Target: a bacterial MobA/VirD2-like nuclease domain-containing protein.

Target sequence: MAYTKIHAITATVDKAVAYICNPDKTDESIYISSYACAPETAAIDFKYTLDHCRENSPNKAYHLIQAFAPGEVSFEEAHQIGKELADKVLEGKYSYVVTTHIDKGHVHNHIIFCAADNIERKR

Starting minibinder sequence: NKIIKKIKRKFIILFQIFQILLIMFKDEKNPKKRKKEVKKKLKKIVKDMIKELKKAAGKNSKEKKEVNKEIKKFKKMEKEMLKQIDELA

Backbone model:
Amino acid sequence: MAYTKIHAITATVDKAVAYICNPDKTDESIYISSYACAPETAAIDFKYTLDHCRENSPNKAYHLIQAFAPGEVSFEEAHQIGKELADKVLEGKYSYVVTTHIDKGHVHNHIIFCAADNIERKR
Amino acid sequence: NKIIKKIKRKFIILFQIFQILLIMFKDEKNPKKRKKEVKKKLKKIVKDMIKELKKAAGKNSKEKKEVNKEIKKFKKMEKEMLKQIDELA
């Protein structure tokens, strides 16, 4: 059964992005995609948008984890699902990074997205 | 088969989107506006998913029948999600 978890990121956006882009333990291949940012500079890109946001909130980004049941989806399918979910939820308004990992046959997506949108500078 | 797999994929995504929408709009202080925006976004997403499934079935009458059957399930699920949104504080 697919599982979803989401939590707010208030301080360590750069560490969170680095972690999902370069996990140490599980496989040699990671699919990485981004929107309206580069994975290497996502924390800086998010900070720029947040600095121009009128709303005051401790939330800088959100970290979504999608886990899939064994054999439910292939590695490439999971990555496309993660991108489709981000596109449908965020509507092209928020910068995001999506990575897909495999750990002992269990496929996960990590999605980190900016807490403020790029167009209206709103949360 | 291929269409059944696409339908299953859409169910997975819809359930996950609902969970995310409930969290994303917590920062909206006006509860009536929060509920309205979440419901509007959910309805648009379900409508788009239905359109995508109908397109995937194309002209295949067997796949069209399967998609139409599953669309009823999507709409029932949407109604339940809309009800849960209305019950939020």
């Amino acid at each position: 059964m697919a599982y979803t978890k989401i939590h707010a990121i208030t301080a360590t956006v750069d560490k969170a992005v680095a972690y999902i882009c370069n996990p140490d333990k599980t496989d040699e291949s990671i699919y990485i995609s981004s929107y309206a940012c580069a994975p290497e500079t996502a924390a800086i890109d998010f900070k720029y948008t947040l600095d121009h946001c009128r709303e005051n909130s401790p939330n800088k980004a959100y970290h979504l984890i999608q886990a899939f049941a064994p054999g439910e989806v292939s590695f490439e399918e999971a990555h496309q699902i993660g991108k489709e979910l981000a596109d449908k939820v965020l509507e092209g308004k928020y910068s995001y990074v999506v990575t897909t990992h495999i750990d002992k046959g269990h496929v996960h997506n990590h999605i980190i997205f900016c807490a403020a949108d790029n167009i209206e500078r709103k949360r | 088969n291929k269409i059944i797999k696409k339908i299953k994929r859409k169910f997975i995504i819809l359930f996950q989107i609902f969970q995310i929408l409930l969290i994303m709009f917590k920062d909206e202080k006006n509860p009536k506006k929060r509920k309205k925006e979440v419901k509007k976004k959910l309805k648009k997403i379900v409508k788009d998913m239905i359109k995508e499934l109908k397109k995937a079935a194309g002209k295949n009458s067997k796949e069209k029948k399967e998609v139409n059957k599953e669309i009823k399930k999507f709409k029932k699920m949407e109604k339940e999600m809309l009800k849960q949104i209305d019950e939020l504080a």

All structures and binding effects described here were computed, not measured.

### Mutant 1

Our model suggested that swapping the binder's K to R at position 5, Q to P at position 19 and I to A at position 23 enhanced recognition of the target. On helix 1, R5 kept the salt bridge to target E77 and A23 still rested on target I6. Position 19 lost its hydrogen bond to target T4, while binder Q16 gained a backbone bond to T4 and binder K8 bonded to the backbone of target E72. No swap could be credited alone, and all three were carried forward.

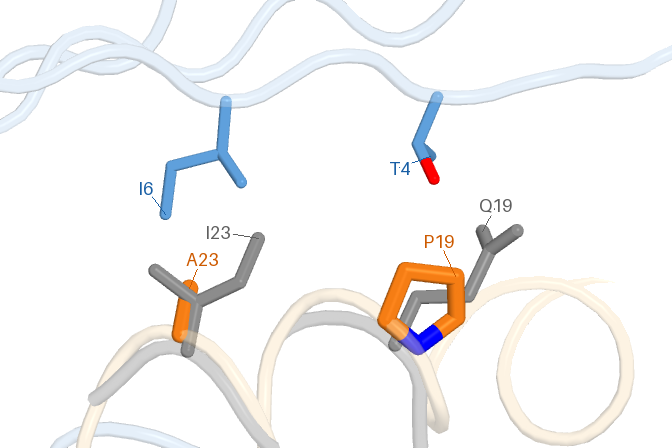
I to A at position 23 and Q to P at position 19 near target T4 and I6, with old side chains gray, new ones orange and target residues blue. Dashes in these pictures mark polar contacts in a single prediction; only those that persist from model to model count as bonds in the text.

### Mutant 2

Predicted binding after swapping Q to L at position 16, P to G at position 19 and A to M at position 23 was far worse than that of the running best. L16 reached target F68 and L85, but the hydrogen bonds to target T4, Q66 and A67 disappeared. Nonpolar contact may not have compensated, and glycine may have loosened the helix.

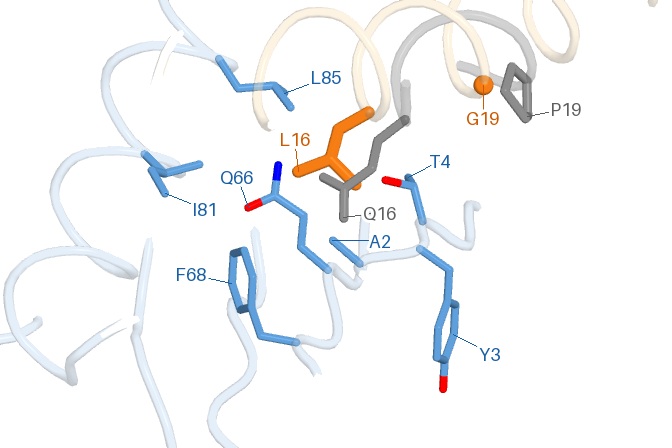
Q to L at position 16 and P to G at position 19, near target T4, Q66, F68 and L85.

### Mutant 3

Where E was swapped to N at position 52, predicted affinity slipped. This helix 2 glutamate had formed a salt bridge with target K88, which neutral asparagine only grazed. The bridge apparently outweighed any repulsion from nearby target E84.

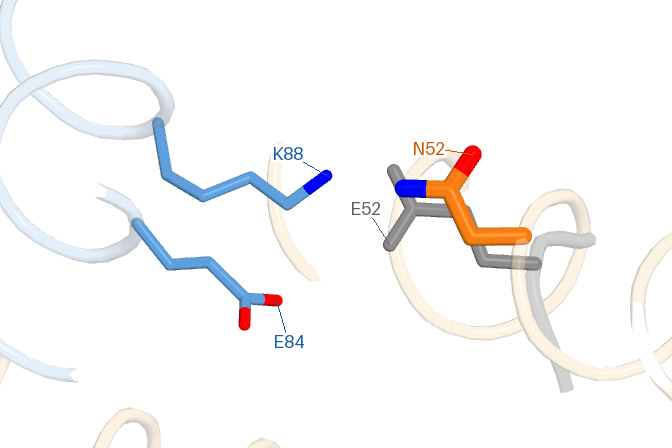
E to N at position 52, near target E84 and K88.

### Mutant 4

Our model suggested that swapping R to L at position 9, M to Q at position 49 and E to F at position 52 hindered recognition. Position 9 shifted from target I81 to E77, and positions 49 and 52 both released target K88. The missing salt bridge probably contributed again.

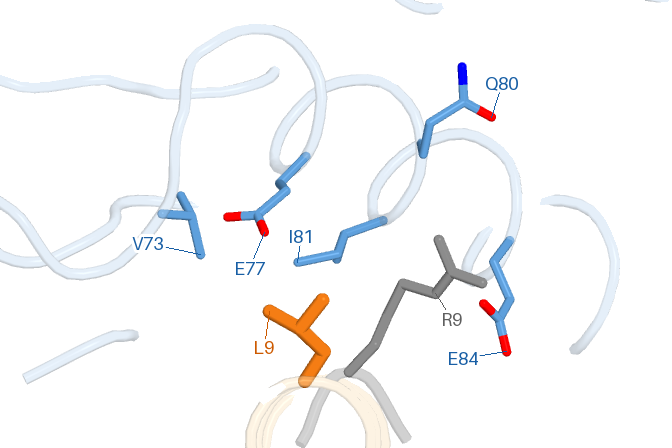
R to L at position 9, near target E77, I81 and E84.

### Mutant 5

Computed binding after swapping R to L at position 5, F to W at position 15 and E to S at position 52 was much worse than that of the running best. W15 settled against target M1, but the salt bridges to target E77 and K88 were both lost, plausibly the greater effect.

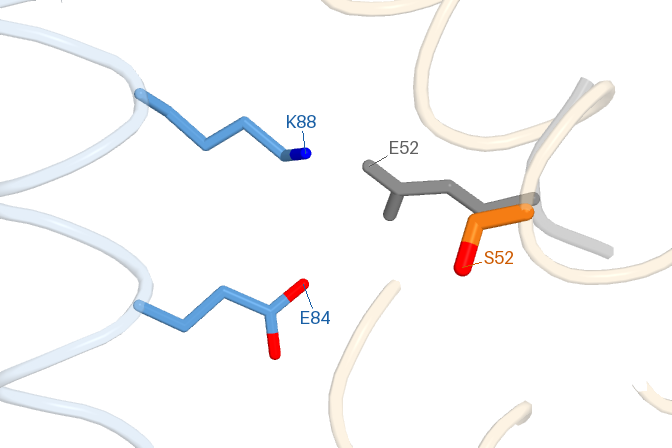
E to S at position 52, near target E84 and K88.

### Mutant 6

Where M was swapped to A at position 24, modelled affinity fell. The helix 1 methionine had lain against target V89, and alanine seemed too short to maintain that hydrophobic contact.

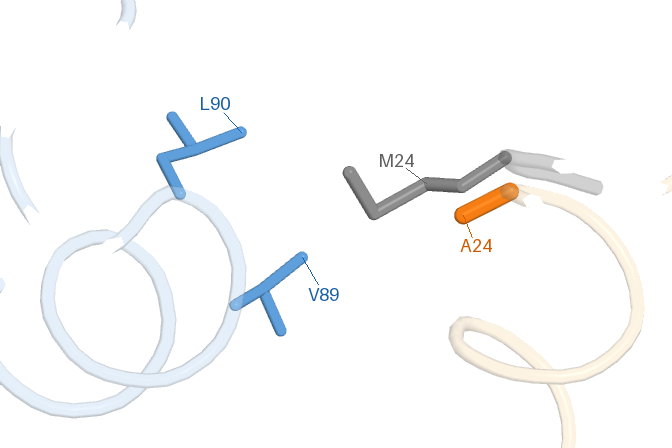
M to A at position 24, near target V89 and L90.

### Mutant 7

Our model suggested that swapping I to M at position 20 enhanced recognition. From helix 1, methionine retained the contacts with target L64, L85 and V89 and added L90 and F113. Its longer, flexible side chain probably filled this hydrophobic patch more completely. The swap was carried forward.

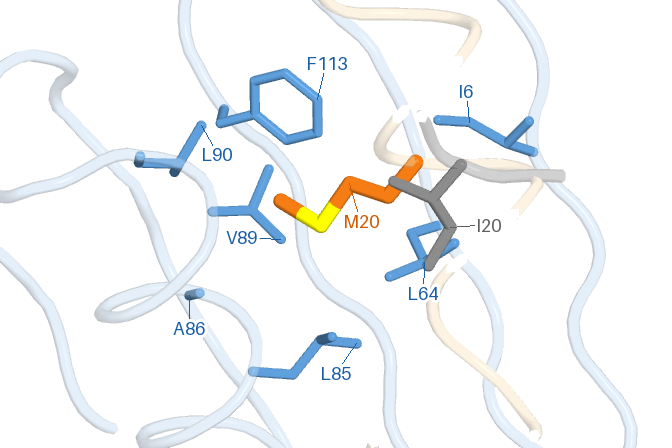
I to M at position 20, near target L64, L85, V89, L90 and F113.

### Mutant 8

Predicted binding after swapping P to E at position 19, K to R at position 41 and E to I at position 52 was far worse than that of the running best. Previously, P19 had touched target T4, K41 had bonded to target E91 and the V89 backbone, and E52 had paired with target K88. The mutant could not be placed reliably, so no new contacts could explain the result.

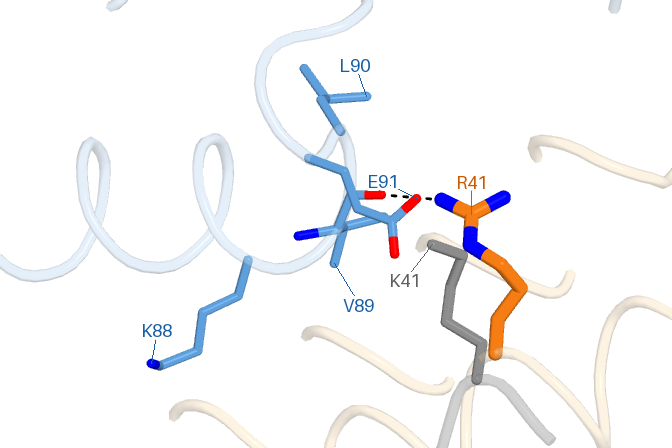
K to R at position 41, near target K88, V89 and E91.

### Mutant 9

With swaps of Q to T at position 16, M to I at position 24 and M to L at position 49, predicted affinity climbed. T16 kept hydrogen bonds to target T4 and Q66, lost those to the Y3 and A67 backbones, and nestled against target A2, Y3 and T4. I24 retained target V89 and F113 but not L90 or Y94, and L49 still met target K88. Compact, polar threonine may have suited the target's N-terminal segment, though its effect was not isolated. All three swaps were carried forward.

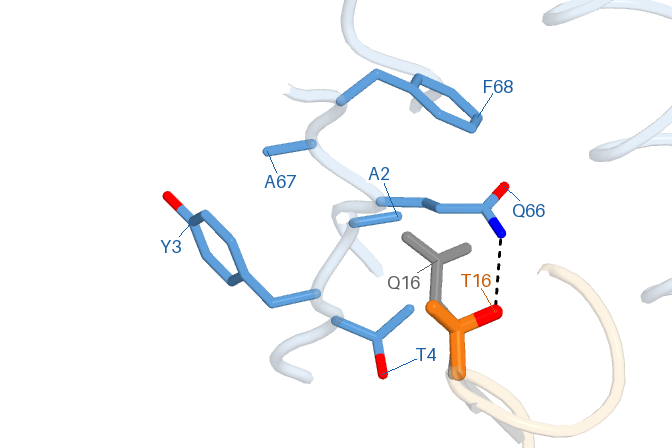
Q to T at position 16, near target A2, Y3, T4 and Q66.

### Mutant 10

Our model suggested that swapping R to H at position 5, L to Y at position 21 and K to M at position 44 greatly hindered recognition. R5 had paired with target E77, whereas L21 and K44 had only brushed target V89 and E91, respectively. Mostly neutral histidine would be a poor salt-bridge partner, but without a dependable modelled complex the cause remained uncertain.

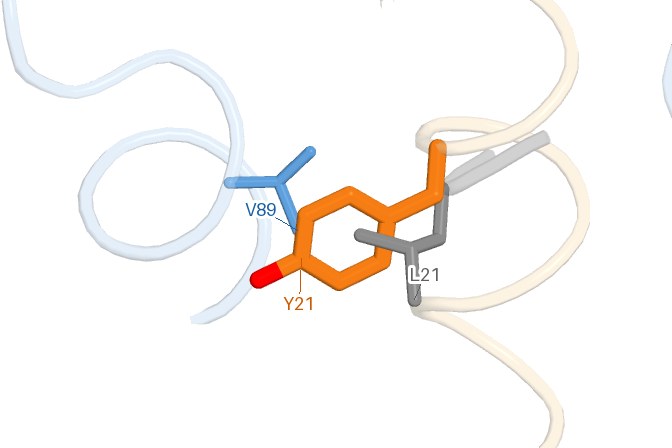
L to Y at position 21, near target V89.

### Mutant 11

Expected binding after swapping R to E at position 9, I to E at position 17 and M to H at position 20 was much worse than that of the running best. R9 had leaned on target I81, and I17 and M20 had covered the patch around target L85 and V89. No trustworthy arrangement emerged, possibly because burying charged or polar groups there was costly.

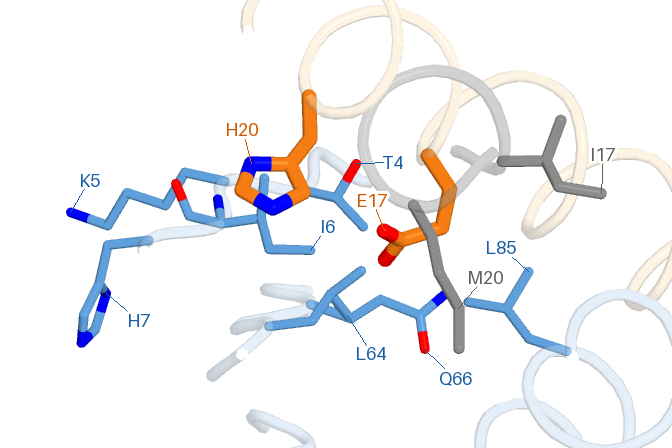
M to H at position 20 and I to E at position 17, overlaid on the earlier design's pose, near target I6, L64, Q66 and L85.

### Mutant 12

With swaps of F to Y at position 15, I to E at position 17 and K to W at position 41, computed affinity dropped sharply. F15 had contacted target M1, I17 target L85 and V89, and K41 target V89 and E91. The mutant's position on the target was uncertain. Glutamate at position 17, shared with mutant 11, was a plausible but unproven cause.

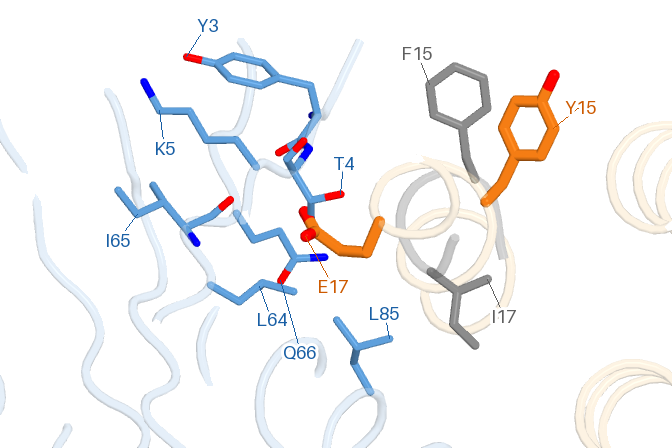
I to E at position 17 and F to Y at position 15, overlaid on the earlier design's pose, near target Y3, T4, Q66 and L85.

### Mutant 13

Our model suggested that swapping T to N at position 16, I to M at position 17 and I to D at position 45 strongly hindered recognition. N16 bonded to target T4 but not Q66, and M17 exchanged target L85 for K88. On helix 2, D45 lost the contacts with target K88 and V89, so reduced hydrophobic coverage may have contributed.

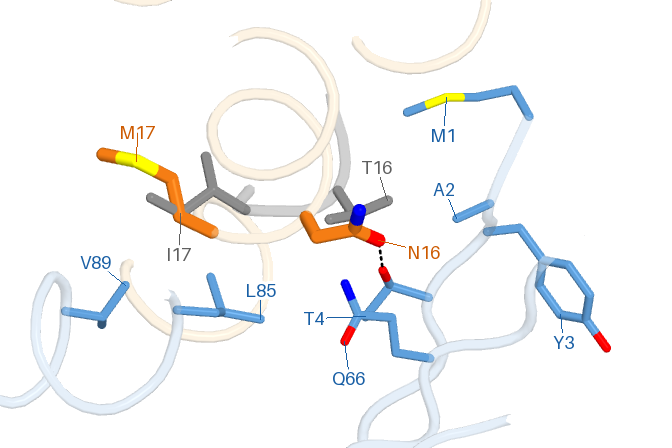
T to N at position 16 and I to M at position 17, near target T4, Q66, L85 and V89.

### Mutant 14

Modelled binding after swapping I to F at position 12, A to Y at position 23 and K to M at position 41 was far worse than that of the running best. F12 added target A2 and V73, and Y23 added target H7. However, M41 lacked the charged amine that had engaged target E91 and the V89 backbone. That loss, or crowding by the rings, may have outweighed the gains.

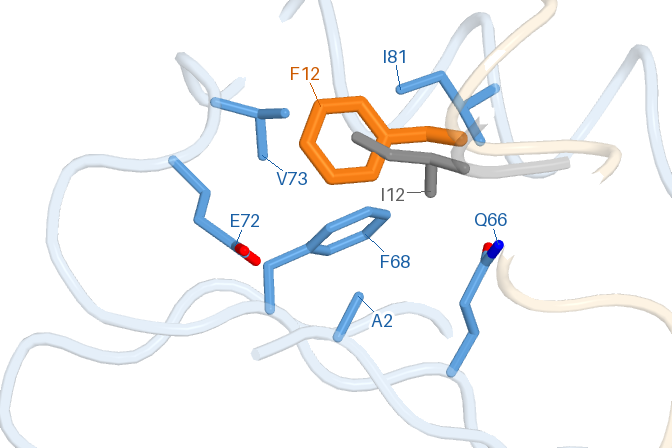
I to F at position 12, near target A2, F68, E72, V73 and I81.

### Mutant 15

With swaps of R to W at position 9, I to A at position 24 and E to H at position 52, predicted affinity fell steeply. W9 gained target Q80 and a hydrogen bond to target E84, but A24 largely withdrew from target V89 and F113, and H52 lost the bridge to target K88. These losses echoed mutants 6 and 3.

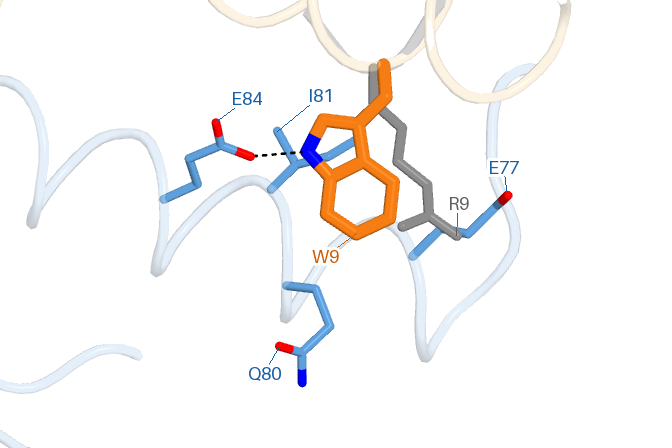
R to W at position 9, near target Q80, I81 and E84.

### Mutant 16

Our model suggested that swapping L to I at position 42 greatly hindered recognition. Neither residue steadily contacted the target, and shifts elsewhere, such as binder I24 moving from target V89 to L90, did not explain so large an effect. Beta-branched isoleucine might have disturbed how helix 2 fitted within the binder.

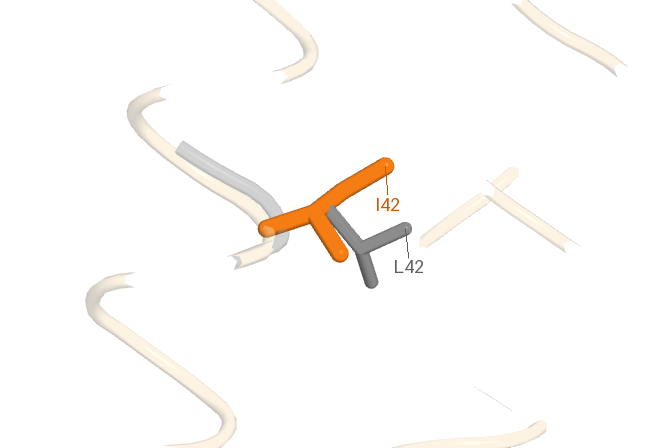
L to I at position 42, with no target residue near enough to draw.

### Mutant 17

Predicted binding after swapping K to R at position 64 was on par with that of the running best. This helix 3 position kept its charge and had no lasting target contact in either form. The swap was not retained.

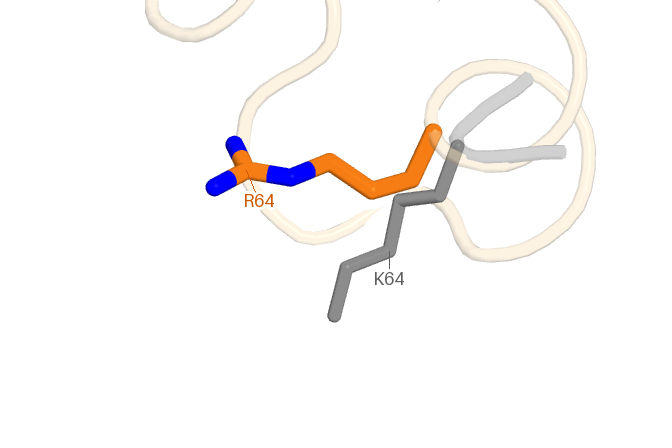
K to R at position 64, with no target residue near enough to draw.

### Mutant 18

With swaps of K to E at position 8, K to R at position 10 and I to L at position 17, computed affinity slipped. E8 lost the hydrogen bond to the backbone of target E72, although binder R5 gained one. R10 lost the bridge to target E84, and L17 only skimmed target L85 and V89, suggesting that shape mattered even among similar side chains.

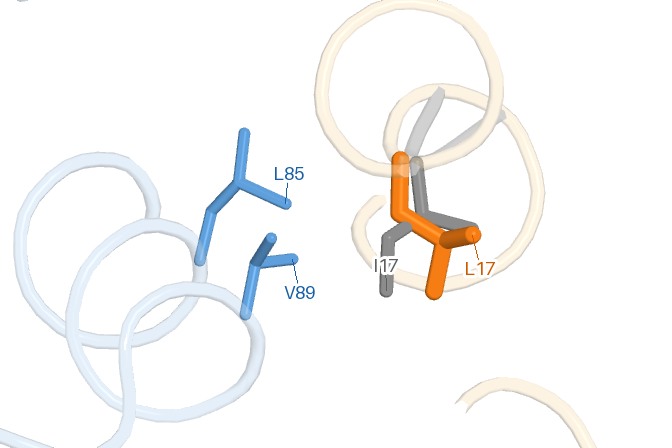
I to L at position 17, near target L85 and V89.

### Mutant 19

Our model suggested that swapping D to W at position 27 did not appreciably affect recognition. This loop position kept target R123 and added K122, a peripheral contact that apparently offered little. The swap was not retained.

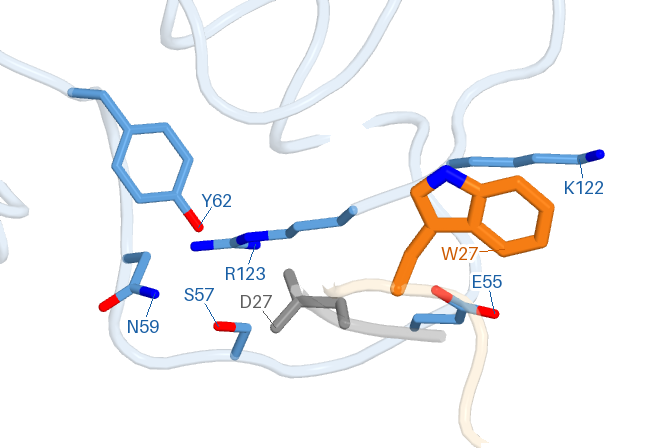
D to W at position 27, near target Y62, K122 and R123.

### Final design

Mutant 9 was best overall, with predicted binding far better than that of the starting binder. It carried R5, T16, P19, M20, A23, I24 and L49.

Final sequence: NKIIRKIKRKFIILFTIFPMLLAIFKDEKNPKKRKKEVKKKLKKIVKDLIKELKKAAGKNSKEKKEVNKEIKKFKKMEKEMLKQIDELA

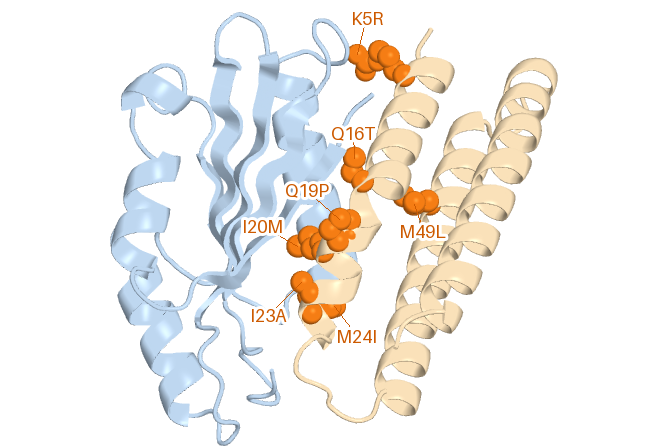
The final complex, with the target pale blue, the binder pale orange and side chains differing from the start as orange spheres.

### What the predictions favored

The predictions favored a hydrophobic face on binder helix 1, with I17, a long, flexible M20 and a substantial nonpolar residue at position 24 together covering target L64, L85, V89, L90 and F113. Single swaps supported the choices at positions 20 and 24. Alongside, the best binder placed I12 against target F68 and I81, small A23 against target I6, and compact, polar T16 within hydrogen-bonding reach of target T4 and Q66.

Around this core, binder I45 and L49 lay against target K88, while binder R5, K10, K41 and E52 paired with target E77, E84, E91 and K88, respectively. Only the last pairing was tested alone.

The predictions argued against neutralizing binder E52, shortening position 24 to alanine or replacing L42 with isoleucine. Combined swaps also suggested avoiding polar or charged residues at binder positions 17, 20 and 45, and loss of the other salt bridges. No mutant that introduced a large aromatic residue improved predicted binding, even when it added contacts.